The surface we want to cover belongs to a DUF523 domain-containing protein. It runs across helices, short strands and the loops between them, mixing nonpolar patches with charged side chains and exposed backbone.

Here is the target: MERILVSACLMGRKVRYDGGAKTSGDALLAAWRHEGRLIPFCPEVEGGLPVPRPAAEIEGGAGGAAVLTGAARVLAADGSDVTPAFLAGAQAALAVARSFDIKIAILKQGSPSCGSLTIYDGTFRGRRMPGQGVTTALLESYGIAVFDEDHVAEAGARLRELTESAEPGELVKPAGVMDPGDR

And here is our starting point, a minibinder of 94 residues: DEELEREIERFLEFLFLRKISRRKYSYYTRDEDGNPVEVIEEYTTEYLASNFKDYAALFLLRNGPGRDPEEVLRVFRRVFDRFLKRFDRLAKER

Modelled complex:
């Protein structure tokens, strides 16, 4: 059975920086939960950050790739440097994904760890920009497809392609995603 | 060198051809005065080109051990420029 990594807050866990959750009402996600397919994970908590915690943003308008390479930090609203926790959480997410042979993740949009389309710009003024969080960037660099809570149907289409047929040329999934000449 | 080019091409295809299928998306941000504003974003060759260094660095994170980083970067730039032309053509067709 193909497992799917999912942000724990989308499953109802109160792990967000403000102590809340963002439980999804998506019917496909609920079906996957019922059949035991979902692996819930919170990179920030697993990286050692408490709940609640100050909001964090990637500095200088940078994205998760810059954090992974050491070119940027992740700063909390109180000024503390939480980069080590974000890096540890991303690596822990990757380790879980590899141990379950995960090829698909559904992560919370806008998060400095899990954002897949947008992140905040590092000004702490509510400004969003295009970009990926630290965990998303790491998982994608290892060939794991990341979707957000508003694109669960698209993740479902990817899952069907992996399990039923590998039809080359479909633009939803580039060929060779989880086996890039592995190895 | 041909194998490295194929690895880079597969990497770029994984990251970006899916984005062609979902070319436009919107999100809320705030302007300089703090007022909410909706932005409609589209993946363009200019967007991809502005992030070249990040994509090359991500490729090196996984695929750099045992390789000369300067050689990988040179090959990456060549393949990336070729990929942008293909991406631009596909994006205009969509």
């Amino acid at each position: 059975m193909e497992r799917i990594l999912v942000s724990a807050c989308l499953m109802g866990r109160k792990v967000r920086y403000d102590g809340g959750a963002k439980t999804s009402g998506d019917a496909l996600l609920a079906a996957w939960r019922h059949e035991g397919r979902l692996i819930p994970f919170c990179p920030e908590v697993e990286g050692g950050l408490p709940v609640p915690r100050p909001a964090a943003e990637i500095e200088g308008g940078a994205g998760g790739a810059a954090v992974l390479t050491g070119a940027a930090r992740v700063l909390a609203a109180d000024g503390s440097d939480v980069t080590p926790a974000f890096l540890a959480g991303a690596q822990a997410a990757l380790a879980v994904a590899r141990s379950f042979d995960i090829k698909i993740a559904i992560l919370k949009q806008g998060s400095p760890s899990c954002g897949s389309l947008t992140i905040y710009d590092g000004t702490f003024r509510g400004r969003r920009m295009p970009g990926q969080g630290v965990t998303t960037a790491l998982l994608e660099s290892y060939g794991i497809a990341v979707f957000d809570e508003d694109h669960v149907a698209e993740a479902g289409a990817r899952l069907r392609e992996l399990t039923e047929s590998a039809e080359p040329g479909e633009l939803v999934k580039p060929a060779g995603v989880m086996d890039p000449g592995d190895r | 060198d041909e194998e490295l080019e194929r690895e880079i091409e597969r990497f770029l295809e994984f990251l970006f051809l899916r984005k062609i299928s979902r070319r436009k998306y919107s999100y809320y941000t705030r302007d300089e005065d703090g007022n909410p504003v909706e932005v409609i974003e589209e993946y363009t060759t200019e967007y991809l080109a502005s992030n070249f260094k990040d994509y090359a660095a991500l490729f090196l994170l996984r695929n750099g051990p045992g390789r000369d980083p300067e050689e990988v970067l040179r090959v990456f730039r060549r393949v990336f420029d070729r990929f942008l032309k293909r991406f631009d053509r596909l994006a205009k067709e969509r």

Nothing here has been measured at the bench, and every structure and every effect on binding is a computed prediction.

At the start, the binder's first helix lies over target E140 and S141, and the loop after it reaches target H151 and E154. Its first strand runs past target L117, T118 and R128, while its second helix covers target A65, L68, T69 and Y142. Each candidate is made from the running best and compared with it.

We begin in the binder's first strand. Relative to the running best, Y25→M is predicted to make a far poorer binder. The tyrosine rests against target L117, whereas the methionine variant cannot be placed on the target with confidence. A flexible chain may be a poor substitute for a broad, rigid ring against that leucine. We keep Y25.

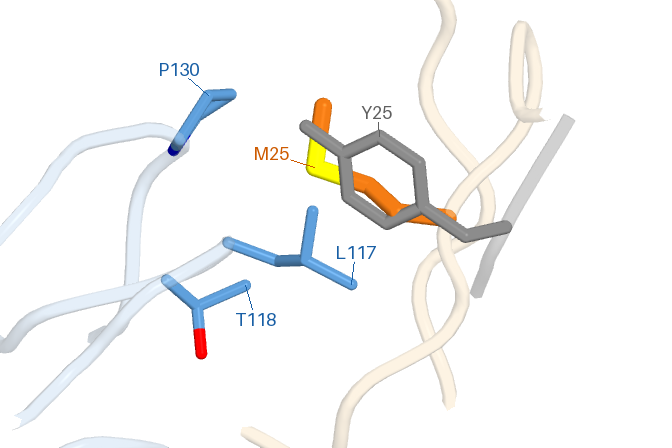
Binder Y25→M beside target L117, T118 and P130, with the old side chain in gray, the new one in orange and target residues in blue. Dashes in these pictures mark polar contacts in a single prediction; only those that persist from model to model count as bonds in the text.

When introduced into the binder's first helix, F14→Y has essentially no effect on predicted binding. The phenylalanine touches target E140, G143, I144, A145 and V177. The tyrosine concentrates on G143, lying against it and hydrogen bonding to its backbone. Plausibly the new bond offsets the lost packing, and the running best stays as it is.

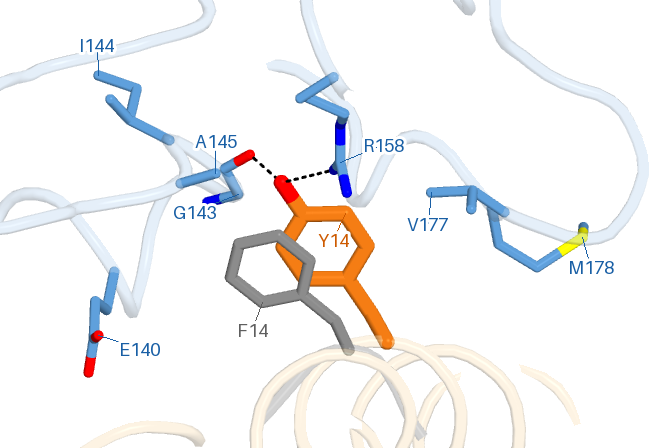
Binder F14→Y among target residues including E140, G143, I144, A145 and V177.

With R62→Q, in the binder's second helix, the complex is expected to hold together far less tightly. The arginine lies against target Y142, and with glutamine no reliable arrangement emerges. Arginine's long chain and flat, positive tip suit an aromatic neighbour, so the shorter, neutral glutamine may lack both reach and charge.

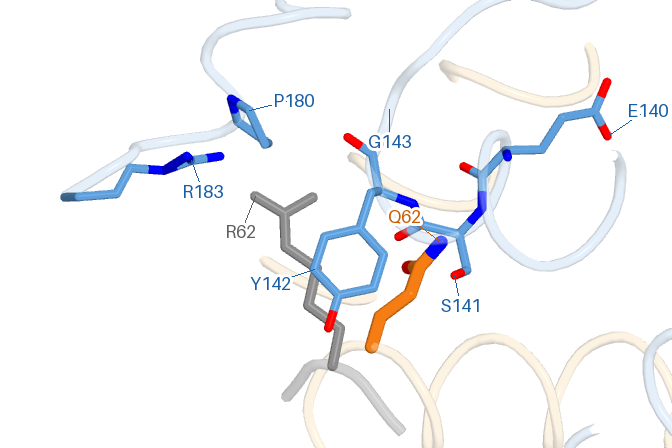
Binder R62→Q, overlaid on the earlier design's pose, near target S141, Y142 and G143.

At the same position, R62→Y is predicted to be highly detrimental to binding. You might imagine a ring taking over arginine's contact with target Y142, but the variant finds no convincing way to dock. Size and flatness alone are apparently not enough.

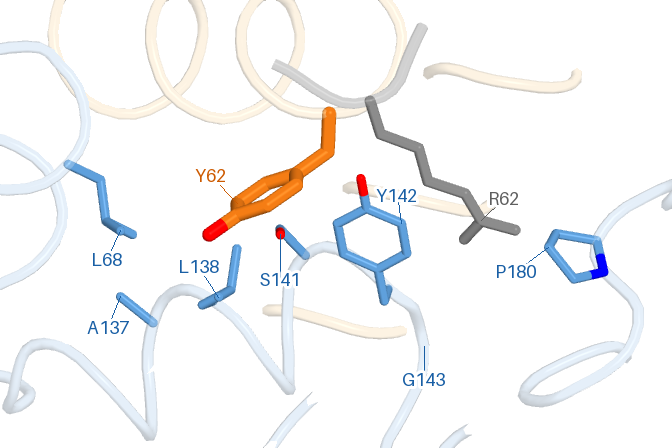
Binder R62→Y, overlaid on the earlier design's pose, near target L68, S141 and Y142.

Our next candidate is F11→L, in the binder's first helix, and the computed verdict is strongly destabilizing for binding. The phenylalanine covers target S141; with leucine, the binder's position becomes uncertain. Both side chains are hydrophobic, which suggests that the ring's size or shape matters. F11 stays.

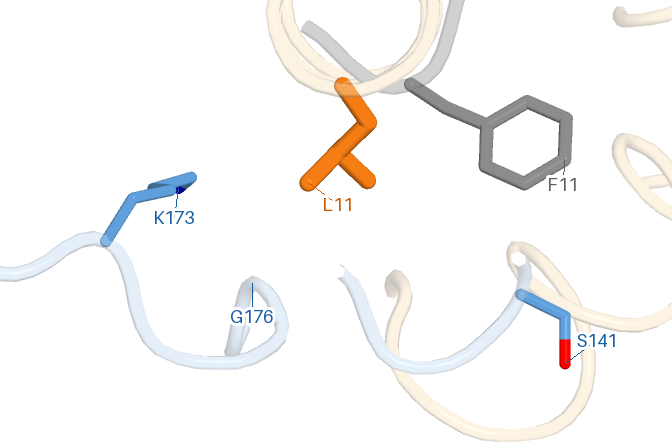
Binder F11→L with target S141, K173 and G176.

In the T29→E variant, predicted recognition of the target is poorer. This threonine, in the binder's first strand, sits against target R128 and hydrogen bonds to its backbone. Glutamate might seem a natural partner for nearby arginines, yet it only grazes target G126 and R127.

The binder also shifts. Its K19 gains a salt bridge to target E140, its Y25 meets target T118, and its Y43 bonds to the backbone of target L117. Meanwhile, binder Y27, R30 and E41 lose their contacts with target M129, G126 and P130, respectively. The gains apparently do not repay the loosened strands, and we keep T29.

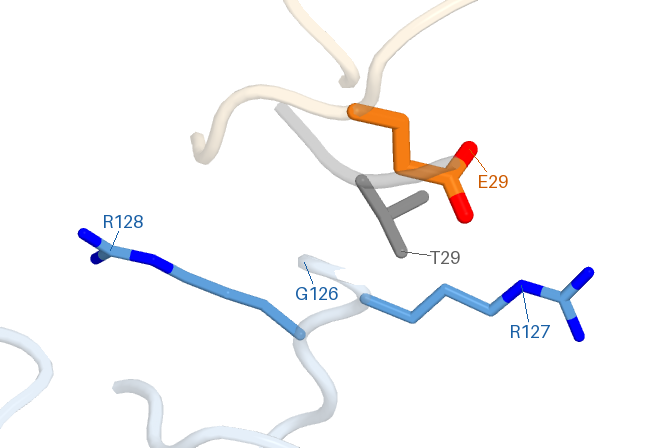
Binder T29→E alongside target G126, R127 and R128.

Back in the second helix, R62→I makes a much weaker predicted binder than the running best. Where arginine met target Y142, we now have no trustworthy complex to inspect. A short, branched hydrocarbon seems unable to stand in for it.

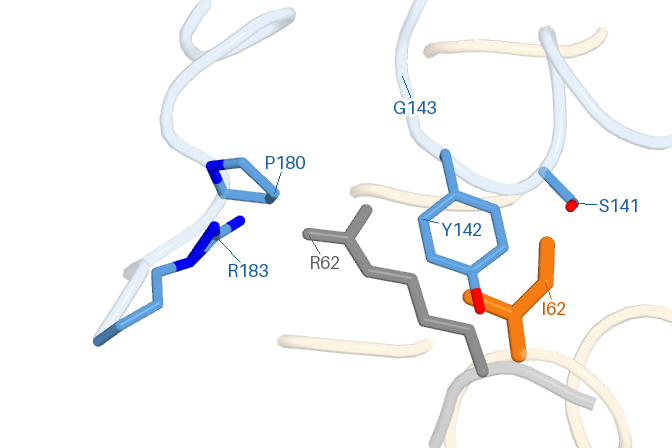
Binder R62→I, superimposed on the earlier design's pose, near target S141, Y142 and G143.

Introducing Y27→W into the binder's first strand impairs modelled binding. The tyrosine nestles against target T118, R128 and M129, while the tryptophan variant has no well-defined placement. The larger ring system may fit that space badly, though we cannot point to a particular clash. Y27 remains.

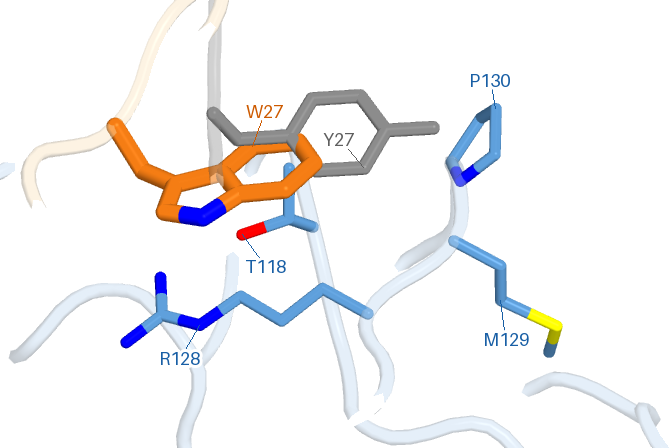
Binder Y27→W with target T118, R128, M129 and P130.

The R22→D variant, altered in the loop after the first helix, is expected to bind less tightly than the running best. Arginine leans on target H151, hydrogen bonds to it, and forms a salt bridge with target E154. With aspartate, the docking is uncertain. A short acid would probably lose that reach and be repelled by E154, so we keep R22.

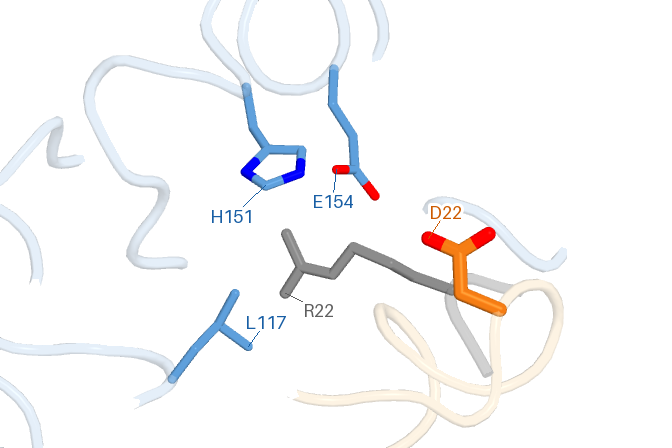
Binder R22→D, superimposed on the earlier design's pose, near target L117, H151 and E154.

Applied to the second helix, R62→S is predicted to be very harmful to binding. The variant settles into no dependable position. Serine is probably too small to replace arginine against target Y142, and it is also less favourable in a helix.

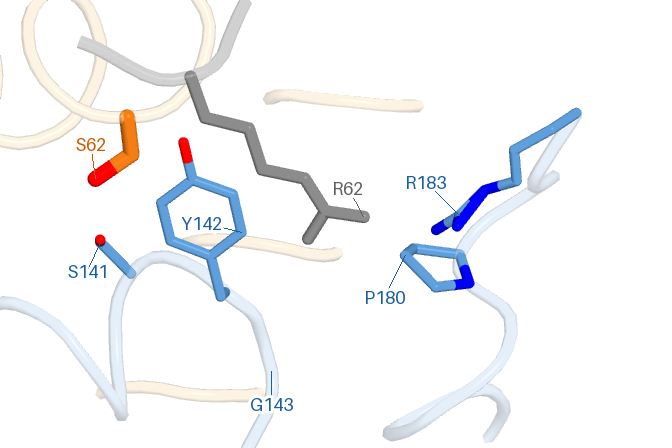
Binder R62→S, placed in the earlier design's pose, near target S141, Y142 and G143.

Now take R62→V, for which the computed verdict is severely destabilizing for the complex. Again the arginine's contact with target Y142 gives way to an unresolved interface. Polar, aromatic and aliphatic replacements all fare alike, suggesting that this site needs arginine's combination of length and charge. The starting design is still the running best.

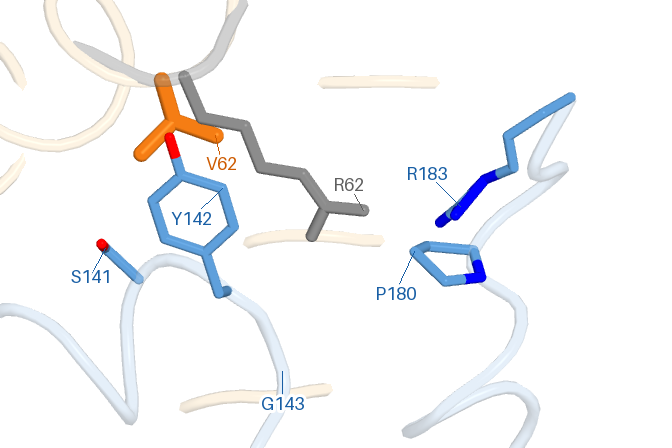
Binder R62→V, placed in the earlier design's pose, near target S141, Y142 and G143.

With Y43→I, in the loop before the binder's second helix, predicted recognition of the target is far better. The tyrosine only brushes target L117, and the isoleucine makes no persistent contact with the target. The gains appear elsewhere: binder K19 forms a salt bridge with target E140, and binder R22 settles against target F147. Contacts at position 43 do not explain this result, although removing the bulky ring may let the binder seat itself better. We carry I43 forward in the new running best.

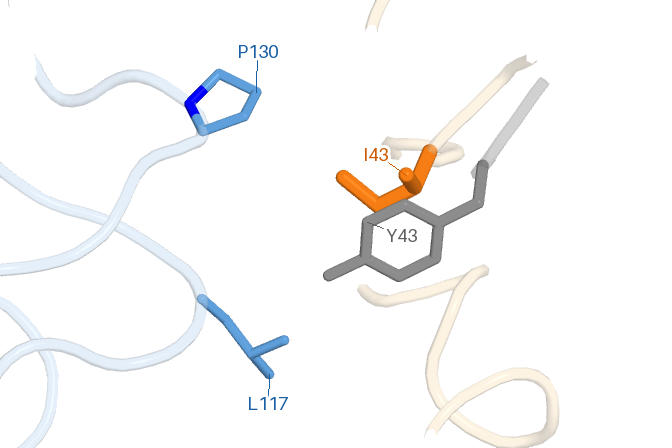
Binder Y43→I near target L117 and P130.

Relative to this new running best, Y25→M is again predicted to make a far poorer binder. Here the tyrosine both touches target L117 and hydrogen bonds to its backbone, and the methionine variant has no credible bound position. Seeing this in both backgrounds strengthens the inference that the ring matters, perhaps with help from its hydroxyl. Y25 is retained.

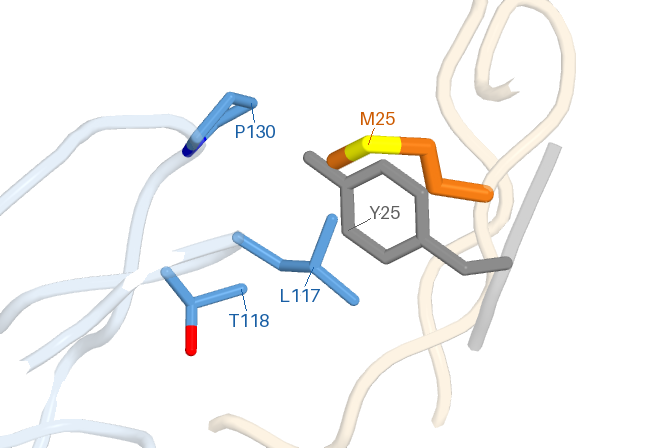
Binder Y25→M in the design carrying I43, beside target L117, T118 and P130.

When introduced into the first helix, F14→S improves predicted binding. The phenylalanine spreads over target E140, G143, I144 and A145, while serine instead hydrogen bonds to the backbone of E140. Elsewhere, binder K19 bonds to the backbone of target S116, and binder Y55 meets target A65 and hydrogen bonds to target Q132. Binder D54 and L58 let go of A65.

Recall that tyrosine here also traded packing for a backbone bond, at no predicted cost. This patch seems to accept a hydroxyl, and a small side chain may also let the helix settle closer. S14 joins I43 in the running best.

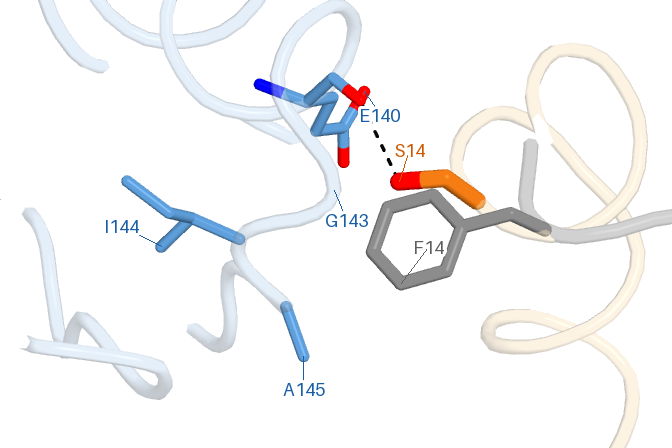
Binder F14→S with target E140, G143, I144 and A145.

With Y28→R, in the binder's first strand, the complex is expected to be tighter than that of the running best. The tyrosine scarcely reaches target R128, and the arginine has no lasting target contact, but the binder repositions. The backbone of its L15 hydrogen bonds to target Q132, its K19 lies against target L117, and its Y25 reaches target Q109. In exchange, binder Y25 and T29 lose their bonds to the backbone of target L117 and R128, respectively, and binder Y27 leaves target T118. The benefit appears to be indirect, and the contacts do not tell us how arginine brings it about. We carry R28 forward.

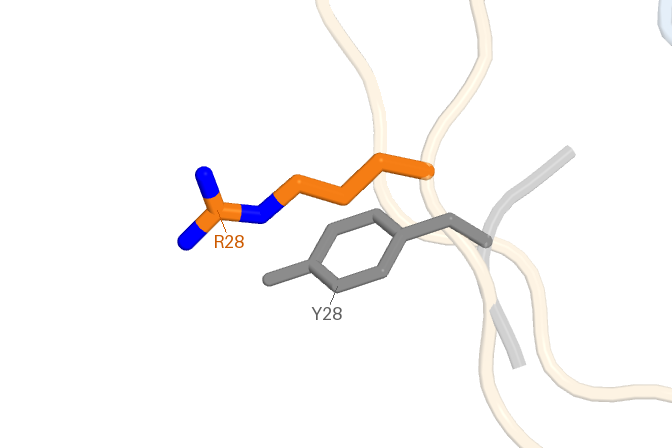
Binder Y28→R, with no target residue close enough to be drawn.

That gives us the best design overall, F14→S + Y28→R + Y43→I. Its interface is modelled with confidence, and it is predicted to bind far better than the starting design.

Here is its sequence: DEELEREIERFLESLFLRKISRRKYSYRTRDEDGNPVEVIEEITTEYLASNFKDYAALFLLRNGPGRDPEEVLRVFRRVFDRFLKRFDRLAKER

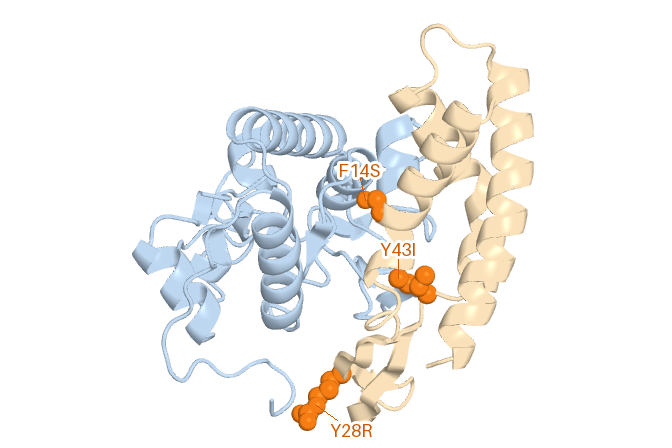
The whole final complex, with the target in pale blue, the binder in pale orange, and the side chains of F14→S + Y28→R + Y43→I as orange spheres.

So what does this target want from a binder? The predictions favor aromatic side chains at binder positions 11, 25 and 27: phenylalanine over target S141, tyrosine against target L117, and tyrosine beside target R128. They also favor long, positive side chains, with binder R22 reaching target H151 and E154, and binder R62 lying against target Y142. Binder K19 pairs with target E140 as well, though no candidate tests it directly.

Around that core, the predictions favor a small hydrogen-bond donor at binder position 14, facing exposed target backbone. They prefer arginine at 28 and isoleucine at 43 to tyrosines that hardly engage the target, and in the final complex that isoleucine does reach target L117. They argue against acids at binder positions 22 and 29, against trading the rings at 11 and 25 for nonaromatic chains, against enlarging the ring at 27, and against every replacement tried for R62.